User: The target is the CoA-binding domain-containing protein from Sphaerotilus hippei: MPRTVAVVGLSDRASRPSHRVATYLREAGWTVVPVHPLLQTWEGLPCWPDLDQVPVPIDVVDVFRRTEDVLPVARAAVRIGARCLWQQQGVVNTEADRLARAAGLLSVMDRCLLVDHARRLA

The starting nanobody, numbered sequentially along its chain, is: DVQLQESGGGLVQAGGSLRLSCAASGSISSLYIMGWWRQAPGKEREFVARILNGRDPYLADSVKGRFTISIDSAENTLALQMNRLKPEDTAVYYCFARDGGTYWGQGTQVTVSS

Predicted starting complex, target first:
Amino acid sequence: MPRTVAVVGLSDRASRPSHRVATYLREAGWTVVPVHPLLQTWEGLPCWPDLDQVPVPIDVVDVFRRTEDVLPVARAAVRIGARCLWQQQGVVNTEADRLARAAGLLSVMDRCLLVDHARRLA
Amino acid sequence: DVQLQESGGGLVQAGGSLRLSCAASGSISSLYIMGWWRQAPGKEREFVARILNGRDPYLADSVKGRFTISIDSAENTLALQMNRLKPEDTAVYYCFARDGGTYWGQGTQVTVSS
Repeated sequence: MPRTVAVVGLSDRASRPSHRVATYLREAGWTVVPVHPLLQTWEGLPCWPDLDQVPVPIDVVDVFRRTEDVLPVARAAVRIGARCLWQQQGVVNTEADRLARAAGLLSVMDRCLLVDHARRLA
Repeated sequence: DVQLQESGGGLVQAGGSLRLSCAASGSISSLYIMGWWRQAPGKEREFVARILNGRDPYLADSVKGRFTISIDSAENTLALQMNRLKPEDTAVYYCFARDGGTYWGQGTQVTVSS
């Protein structure tokens, strides 16, 4: 079943983890919605400056931000009705985790979505 | 395109109530997200409340218990009922909608005097 992921903090540099994860998910059939305050496009896709401006429903908010910057992203994920807040590897904001869980979202910290998705394929 | 028109703003004393309305050019109950943001002078826009799929309300902590968001299907309007108003609620209130795009109203002024 295809899913829609907003990748927050997505880099335009192919060597960056956010770029590799987003590329993997797109090739695996996910709808990728890039979110970055300064990028206009990412790999031919429209890039949105923040989650509140994304015009489509989001299943997973995948966060590539410094730990101290995650809480505003978590608040936005709740506002837009996302199903899951995913804090990537090295990203651990427990306040954001608690906020997301209290609002009924699934919440994951310090995991790579690419790795977890690849492990689940047969 | 969705066109949005706010009404119901004004001047009210602290502790009072106001009801804001937002009319949309299309069927309001079919829009993915509708809600309210506000902006006080010299501050950034602040989230107030939204309703998801015409049914699932969510309010900012600063207004929980005082404000209620609802859809009036018969009038085709989004409403924000604001009770126990405080001077800190003074702002321009913007209606927004999100459904294939993001749309904003022009704003309505709410002023709460002490």

All structures and binding outcomes here are computed, not measured.

What does leucine in place of the binder's Arg50 do?

Reply: Arg50, in CDR2, hydrogen-bonds to the backbone of target Val78 and Arg79. The candidate is predicted to bind more weakly. No reliable pose emerges, perhaps because leucine's side chain cannot donate those bonds.

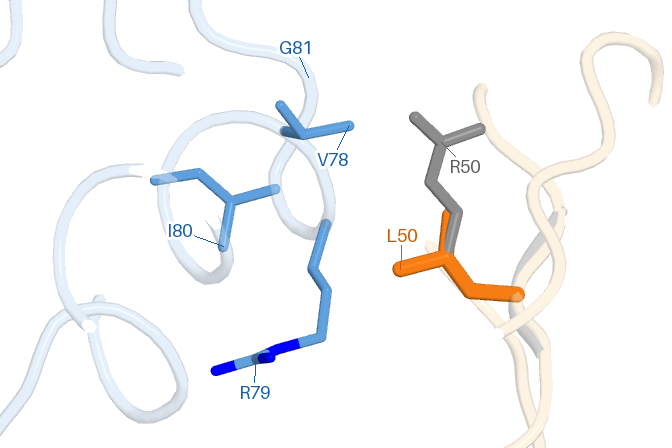
Leucine (orange) in place of Arg50 (gray), overlaid on the earlier pose, with target Val78 to Gly81 in blue. Only one of the repeated predictions is pictured each time, with dashes for its possible hydrogen bonds; only those that persist from model to model count as bonds in the text.

User: And threonine in place of Tyr32, with leucine in place of Thr102?

Reply: Tyr32, in CDR1, touches target Val56 and Pro57 and bonds to the Ile80 backbone; Thr102, in CDR3, bonds to target Gln53's backbone. Predicted binding is essentially unchanged, so neither edit stays. Thr32 makes no lasting contact, while Leu102 rests against target Gln53 and Pro55, possibly compensating.

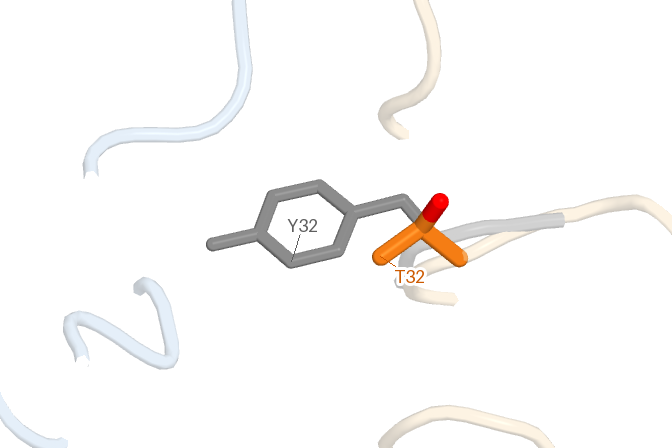
Threonine in place of Tyr32, with no target residue close enough to draw.

User: What about asparagine in place of Thr102?

Reply: With threonine's bond to target Gln53 given up, the modelled interaction gets much stronger, and this becomes the working design. Asn102 hydrogen-bonds to target Asp52, plausibly because its amide reaches farther than threonine's hydroxyl. Binder Arg98 moves its packing from target Asp52 to Ile80.

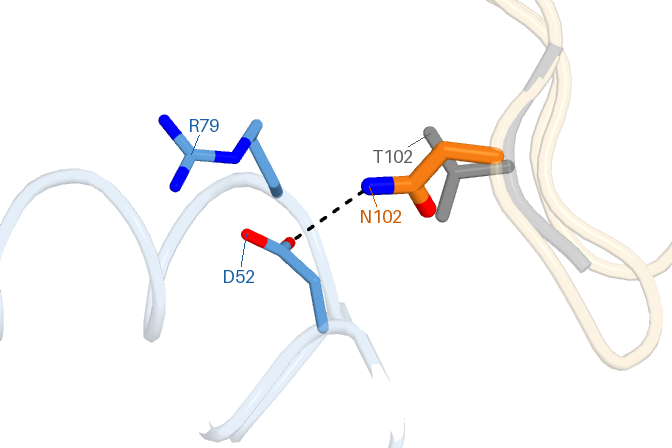
Asparagine in place of Thr102, with target Asp52 and Arg79.

User: Aspartate in place of Tyr58, plus histidine in place of Arg98?

Reply: Tyr58, in CDR2, contacts target Ala103 and Gly104. Arg98, in CDR3, bonds to the backbone of target Asp52 and Val54 and lies against Ile80. This candidate is predicted to bind far more weakly. Its pose is uncertain, and either shortened side chain could be responsible.

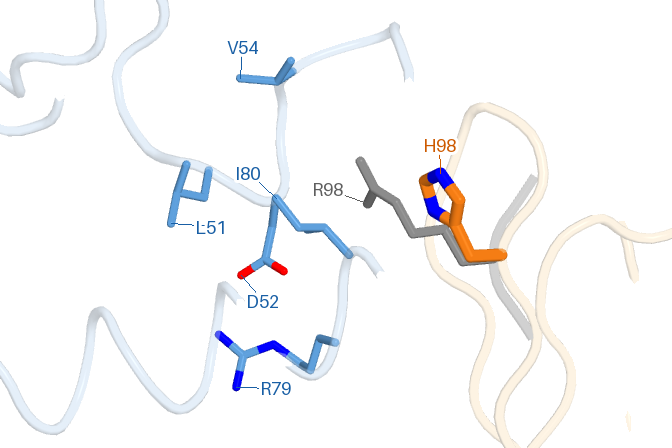
Histidine in place of Arg98, overlaid on the earlier pose beside target Asp52, Val54 and Ile80.

User: How about leucine in place of Ile33?

Reply: Ile33, in CDR1, rests on target Ile80. The modelled interaction stays about level, and the edit is set aside. Leucine, similarly sized and hydrophobic, keeps that contact, though binder Arg98 loses its own packing there.

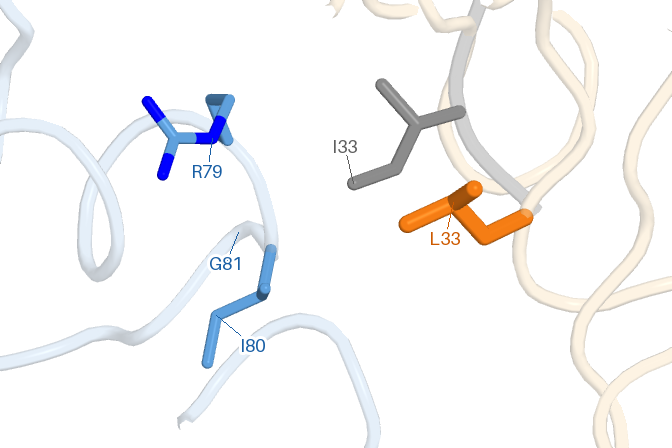
Leucine in place of Ile33, with target Arg79, Ile80 and Gly81.

User: Arginine in place of Gly100?

Reply: This CDR3 glycine has no consistent contact in the working design. Predicted binding weakens. Arginine only grazes target Pro55; its neighbours gain contacts there, but binder Arg98 comes off target Ile80. The added bulk may rearrange the loop.

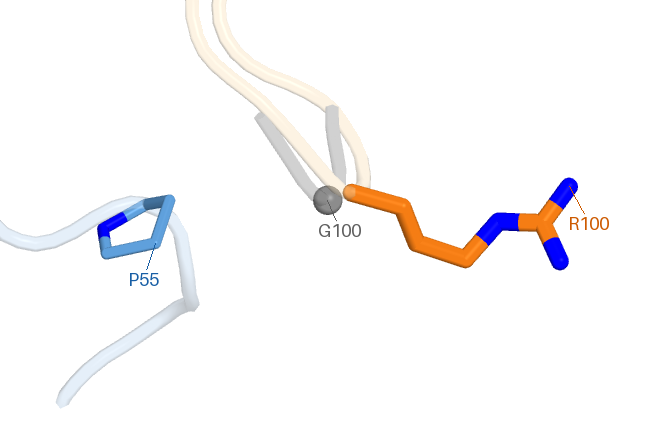
Arginine in place of Gly100, with target Pro55.

User: What happens with isoleucine in place of Leu52?

Reply: The binder's Leu52, in CDR2, currently has no stable target contact. The modelled interaction gets much weaker. The pose shifts, with isoleucine brushing target Ile80 and Gly81; branching nearer the backbone may fit this loop poorly.

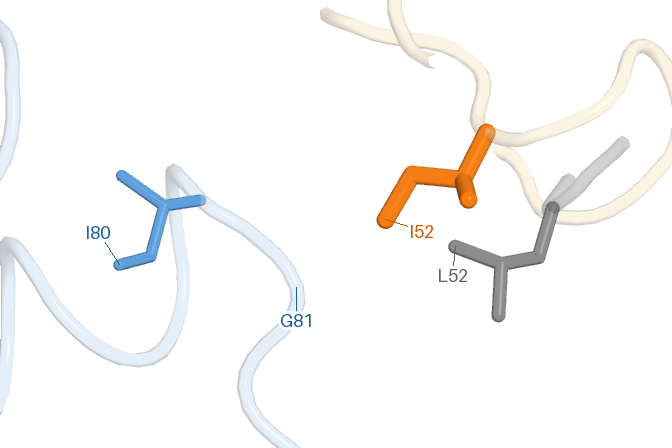
Isoleucine in place of Leu52, with target Ile80 and Gly81.

User: And phenylalanine in place of Arg98?

Reply: Arg98 holds the target backbone at Asp52 and Val54. The candidate is predicted to bind much more weakly. It finds no convincing pose, probably because an aromatic ring cannot supply arginine's hydrogen bonds.

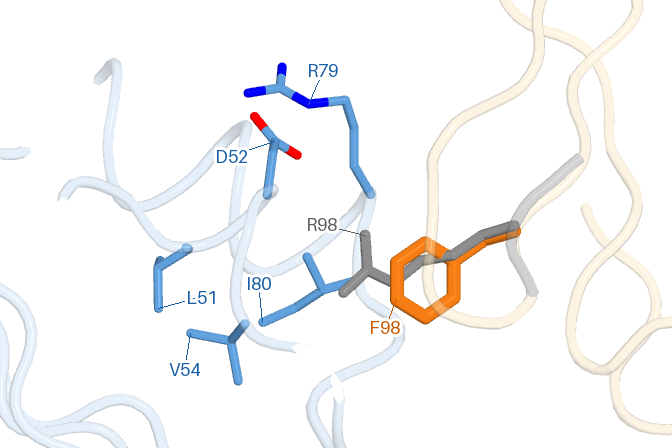
Phenylalanine in place of Arg98, overlaid on the earlier pose beside target Asp52, Val54 and Ile80.

User: Alanine in place of Asp99?

Reply: Asp99, in CDR3, makes no persistent target contact. Predicted binding becomes far weaker. Alanine makes none either, so contacts do not explain this; aspartate might support the loop's shape.

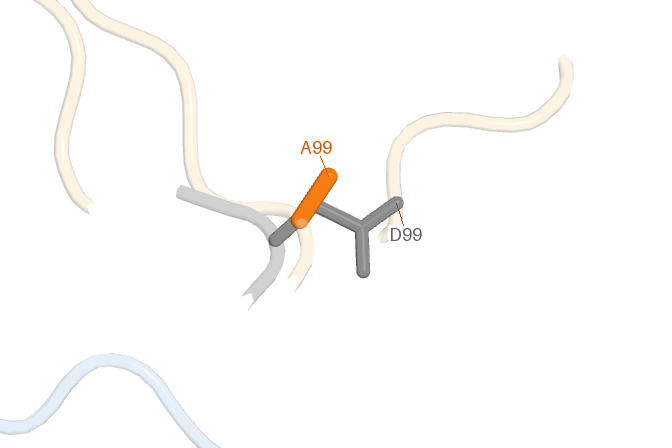
Alanine in place of Asp99, with no target residue close enough to draw.

User: What about lysine in place of Ile33?

Reply: Ile33 sits against target Ile80. The modelled interaction weakens sharply. No dependable pose remains, perhaps because a charge is costly to bury beside that hydrophobic residue.

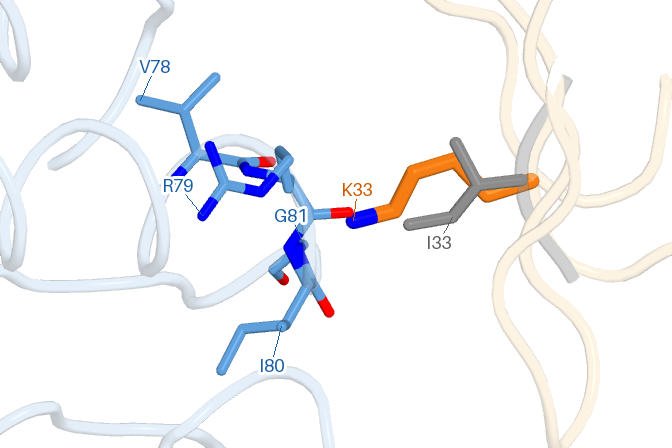
Lysine in place of Ile33, overlaid on the earlier pose beside target Val78 to Gly81.

User: Leucine in place of Ile33, together with isoleucine in place of Pro57?

Reply: Ile33 touches target Ile80, while the binder's Pro57, in CDR2, has no regular contact. This candidate is predicted to bind more tightly and becomes the working design. Leu33 skims target Arg79 to Gly81, and binder Tyr32 gains a bond to target Gly81's backbone. Ile57 makes no lasting contact, but since Leu33 alone changed little, it probably helps indirectly, alone or with the leucine.

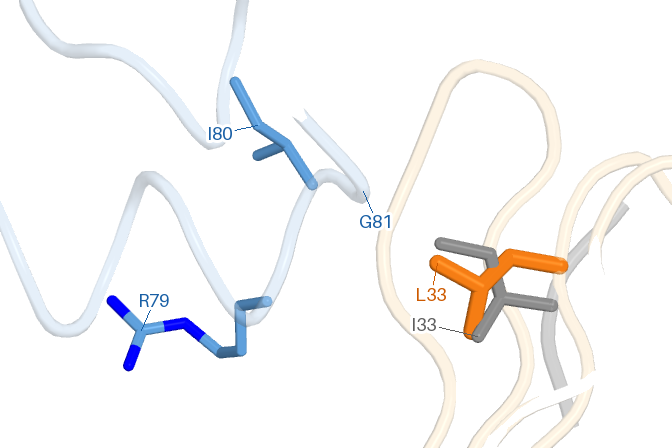
Leucine in place of Ile33 in the paired candidate, with target Arg79, Ile80 and Gly81.

User: Tyrosine in place of Leu33, and isoleucine in place of Leu59?

Reply: Leu33 lightly touches target Arg79 to Gly81, and Leu59, in CDR2, grazes target Ala102. The modelled interaction gets weaker. Tyr33 packs more fully on the same stretch, and Ile59 still grazes Ala102. Contacts give no clear explanation, and either edit may be at fault.

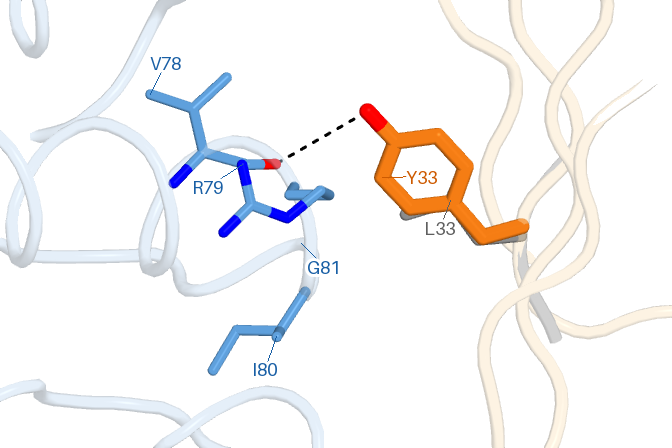
Tyrosine in place of Leu33, with target Val78 to Gly81.

User: How does tryptophan in place of Gly100 fare?

Reply: Gly100 now brushes target Asp52, Val54 and Pro55. The candidate is predicted to bind far more weakly. Tryptophan lies against target Val56 and Pro57 in a different pose. As with arginine, a large side chain seems hard to accommodate here.

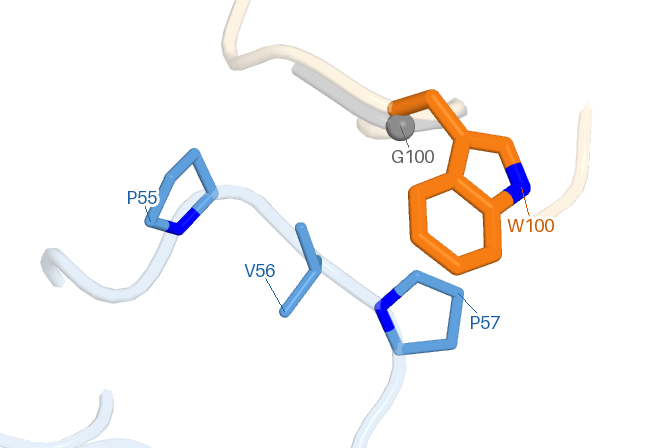
Tryptophan in place of Gly100, with target Pro55, Val56 and Pro57.

User: Leucine in place of Arg98?

Reply: Arg98 combines bonds to the target backbone with packing against target Ile80. Predicted binding is much weaker. The pose is unresolved; leucine could offer packing, which suggests that hydrophobicity is not enough.

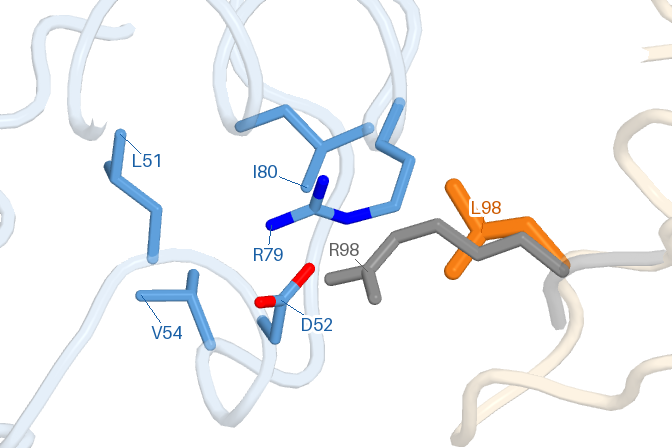
Leucine in place of Arg98, overlaid on the earlier pose beside target Asp52, Val54 and Ile80.

User: Glutamine in place of Leu59, with serine in place of Phe96?

Reply: Leu59 skims target Ala102, and Phe96, in CDR3, leans on target Arg79. The modelled interaction weakens. Neither new residue keeps a contact, and the pose shifts, taking binder Trp37 and Phe47 off target Val78. Lost hydrophobic surface at either position may be the cause.

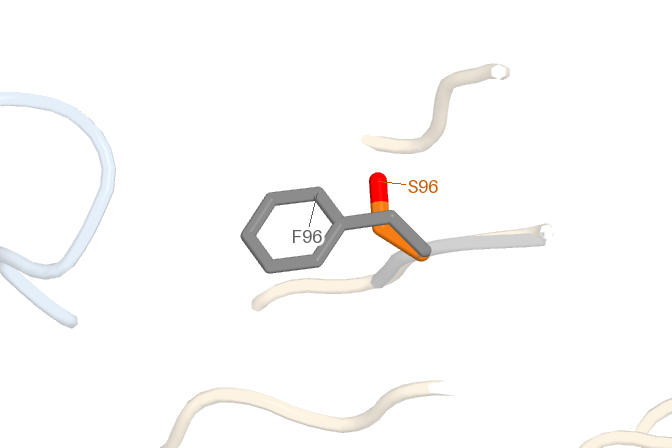
Serine in place of Phe96, with no target residue close enough to draw.

User: And lysine in place of Arg98?

Reply: Arg98 bridges the backbone of target Asp52 and Val54. This candidate is predicted to bind much more weakly. No trustworthy pose appears despite the retained charge, so arginine's flat array of hydrogen-bond donors probably matters.

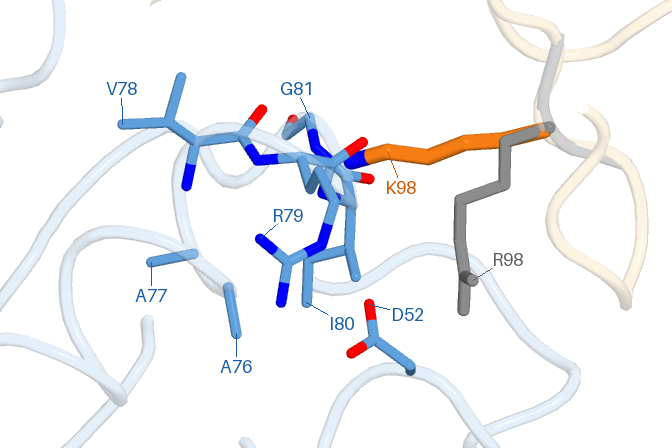
Lysine in place of Arg98, overlaid on the earlier pose beside target Asp52 and Ala76 to Gly81.

User: Glycine in place of Arg55, plus aspartate in place of Asn102?

Reply: Arg55, in CDR2, has no sustained contact, whereas Asn102 bonds to target Asp52. The modelled interaction gets far weaker, with no clear pose. Aspartate might repel Asp52, but its effect cannot be separated from the glycine's.

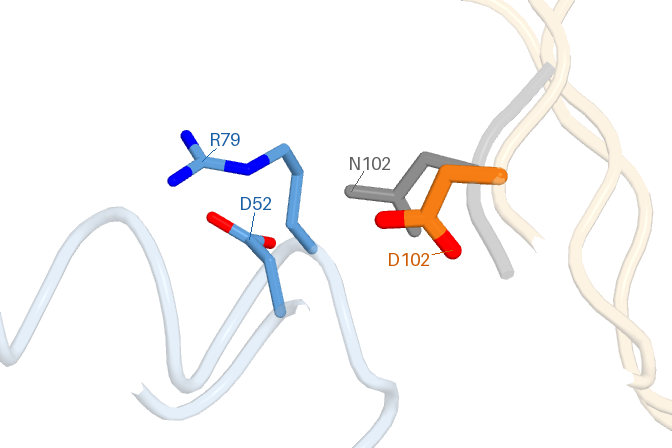
Aspartate in place of Asn102, overlaid on the earlier pose beside target Asp52 and Arg79.

User: What about threonine in place of Tyr32 by itself?

Reply: Tyr32 rests on target Pro57 and bonds to the Gly81 backbone. Predicted binding weakens greatly. Threonine holds neither contact, probably being too short. Its earlier tolerance may reflect the accompanying Leu102 or a different pose.

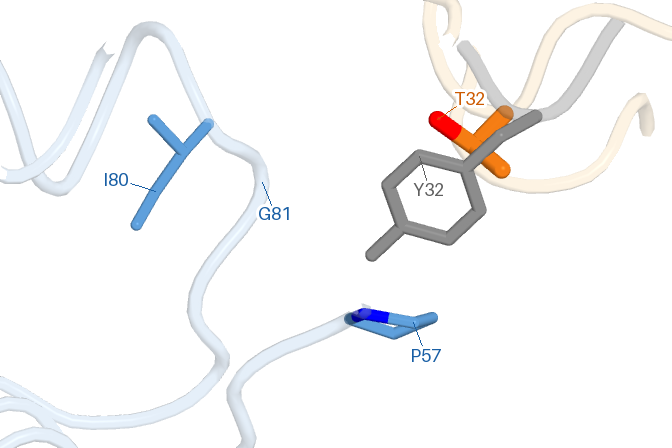
Threonine in place of Tyr32, with target Pro57, Ile80 and Gly81.

User: Which design comes out best overall?

Reply: The working design carrying Leu33, Ile57 and Asn102 is predicted to bind far more tightly than the start, with moderate confidence in its interface. Its sequence is: DVQLQESGGGLVQAGGSLRLSCAASGSISSLYLMGWWRQAPGKEREFVARILNGRDIYLADSVKGRFTISIDSAENTLALQMNRLKPEDTAVYYCFARDGGNYWGQGTQVTVSS

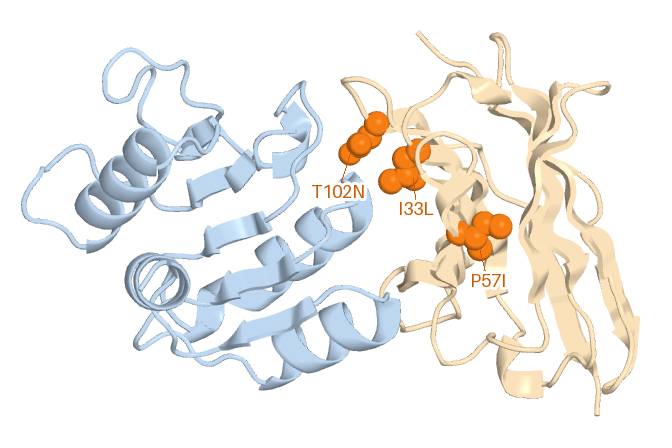
The final complex, with the target pale blue, the binder pale orange and the changed side chains as orange spheres.

User: What does this target want from a binder?

Reply: The predictions favor hydrogen-bond donors with suitable reach: Arg98 for the backbone of target Asp52 and Val54, Asn102 for target Asp52, and Tyr32 for target Gly81, with packing against Pro57. Binder aromatics Trp37, Phe47, Phe96 and Trp104 cover the target helix around Val78 and Arg79, though none is tested alone. Leu33 and Ile57 are favored as a pair.

In the binder, the predictions argue against replacing Arg98, even with lysine, and against bulk at 100 or lysine at 33. They also favor keeping Arg50, Leu52 and Asp99: a residue with little direct contact is not necessarily free to change.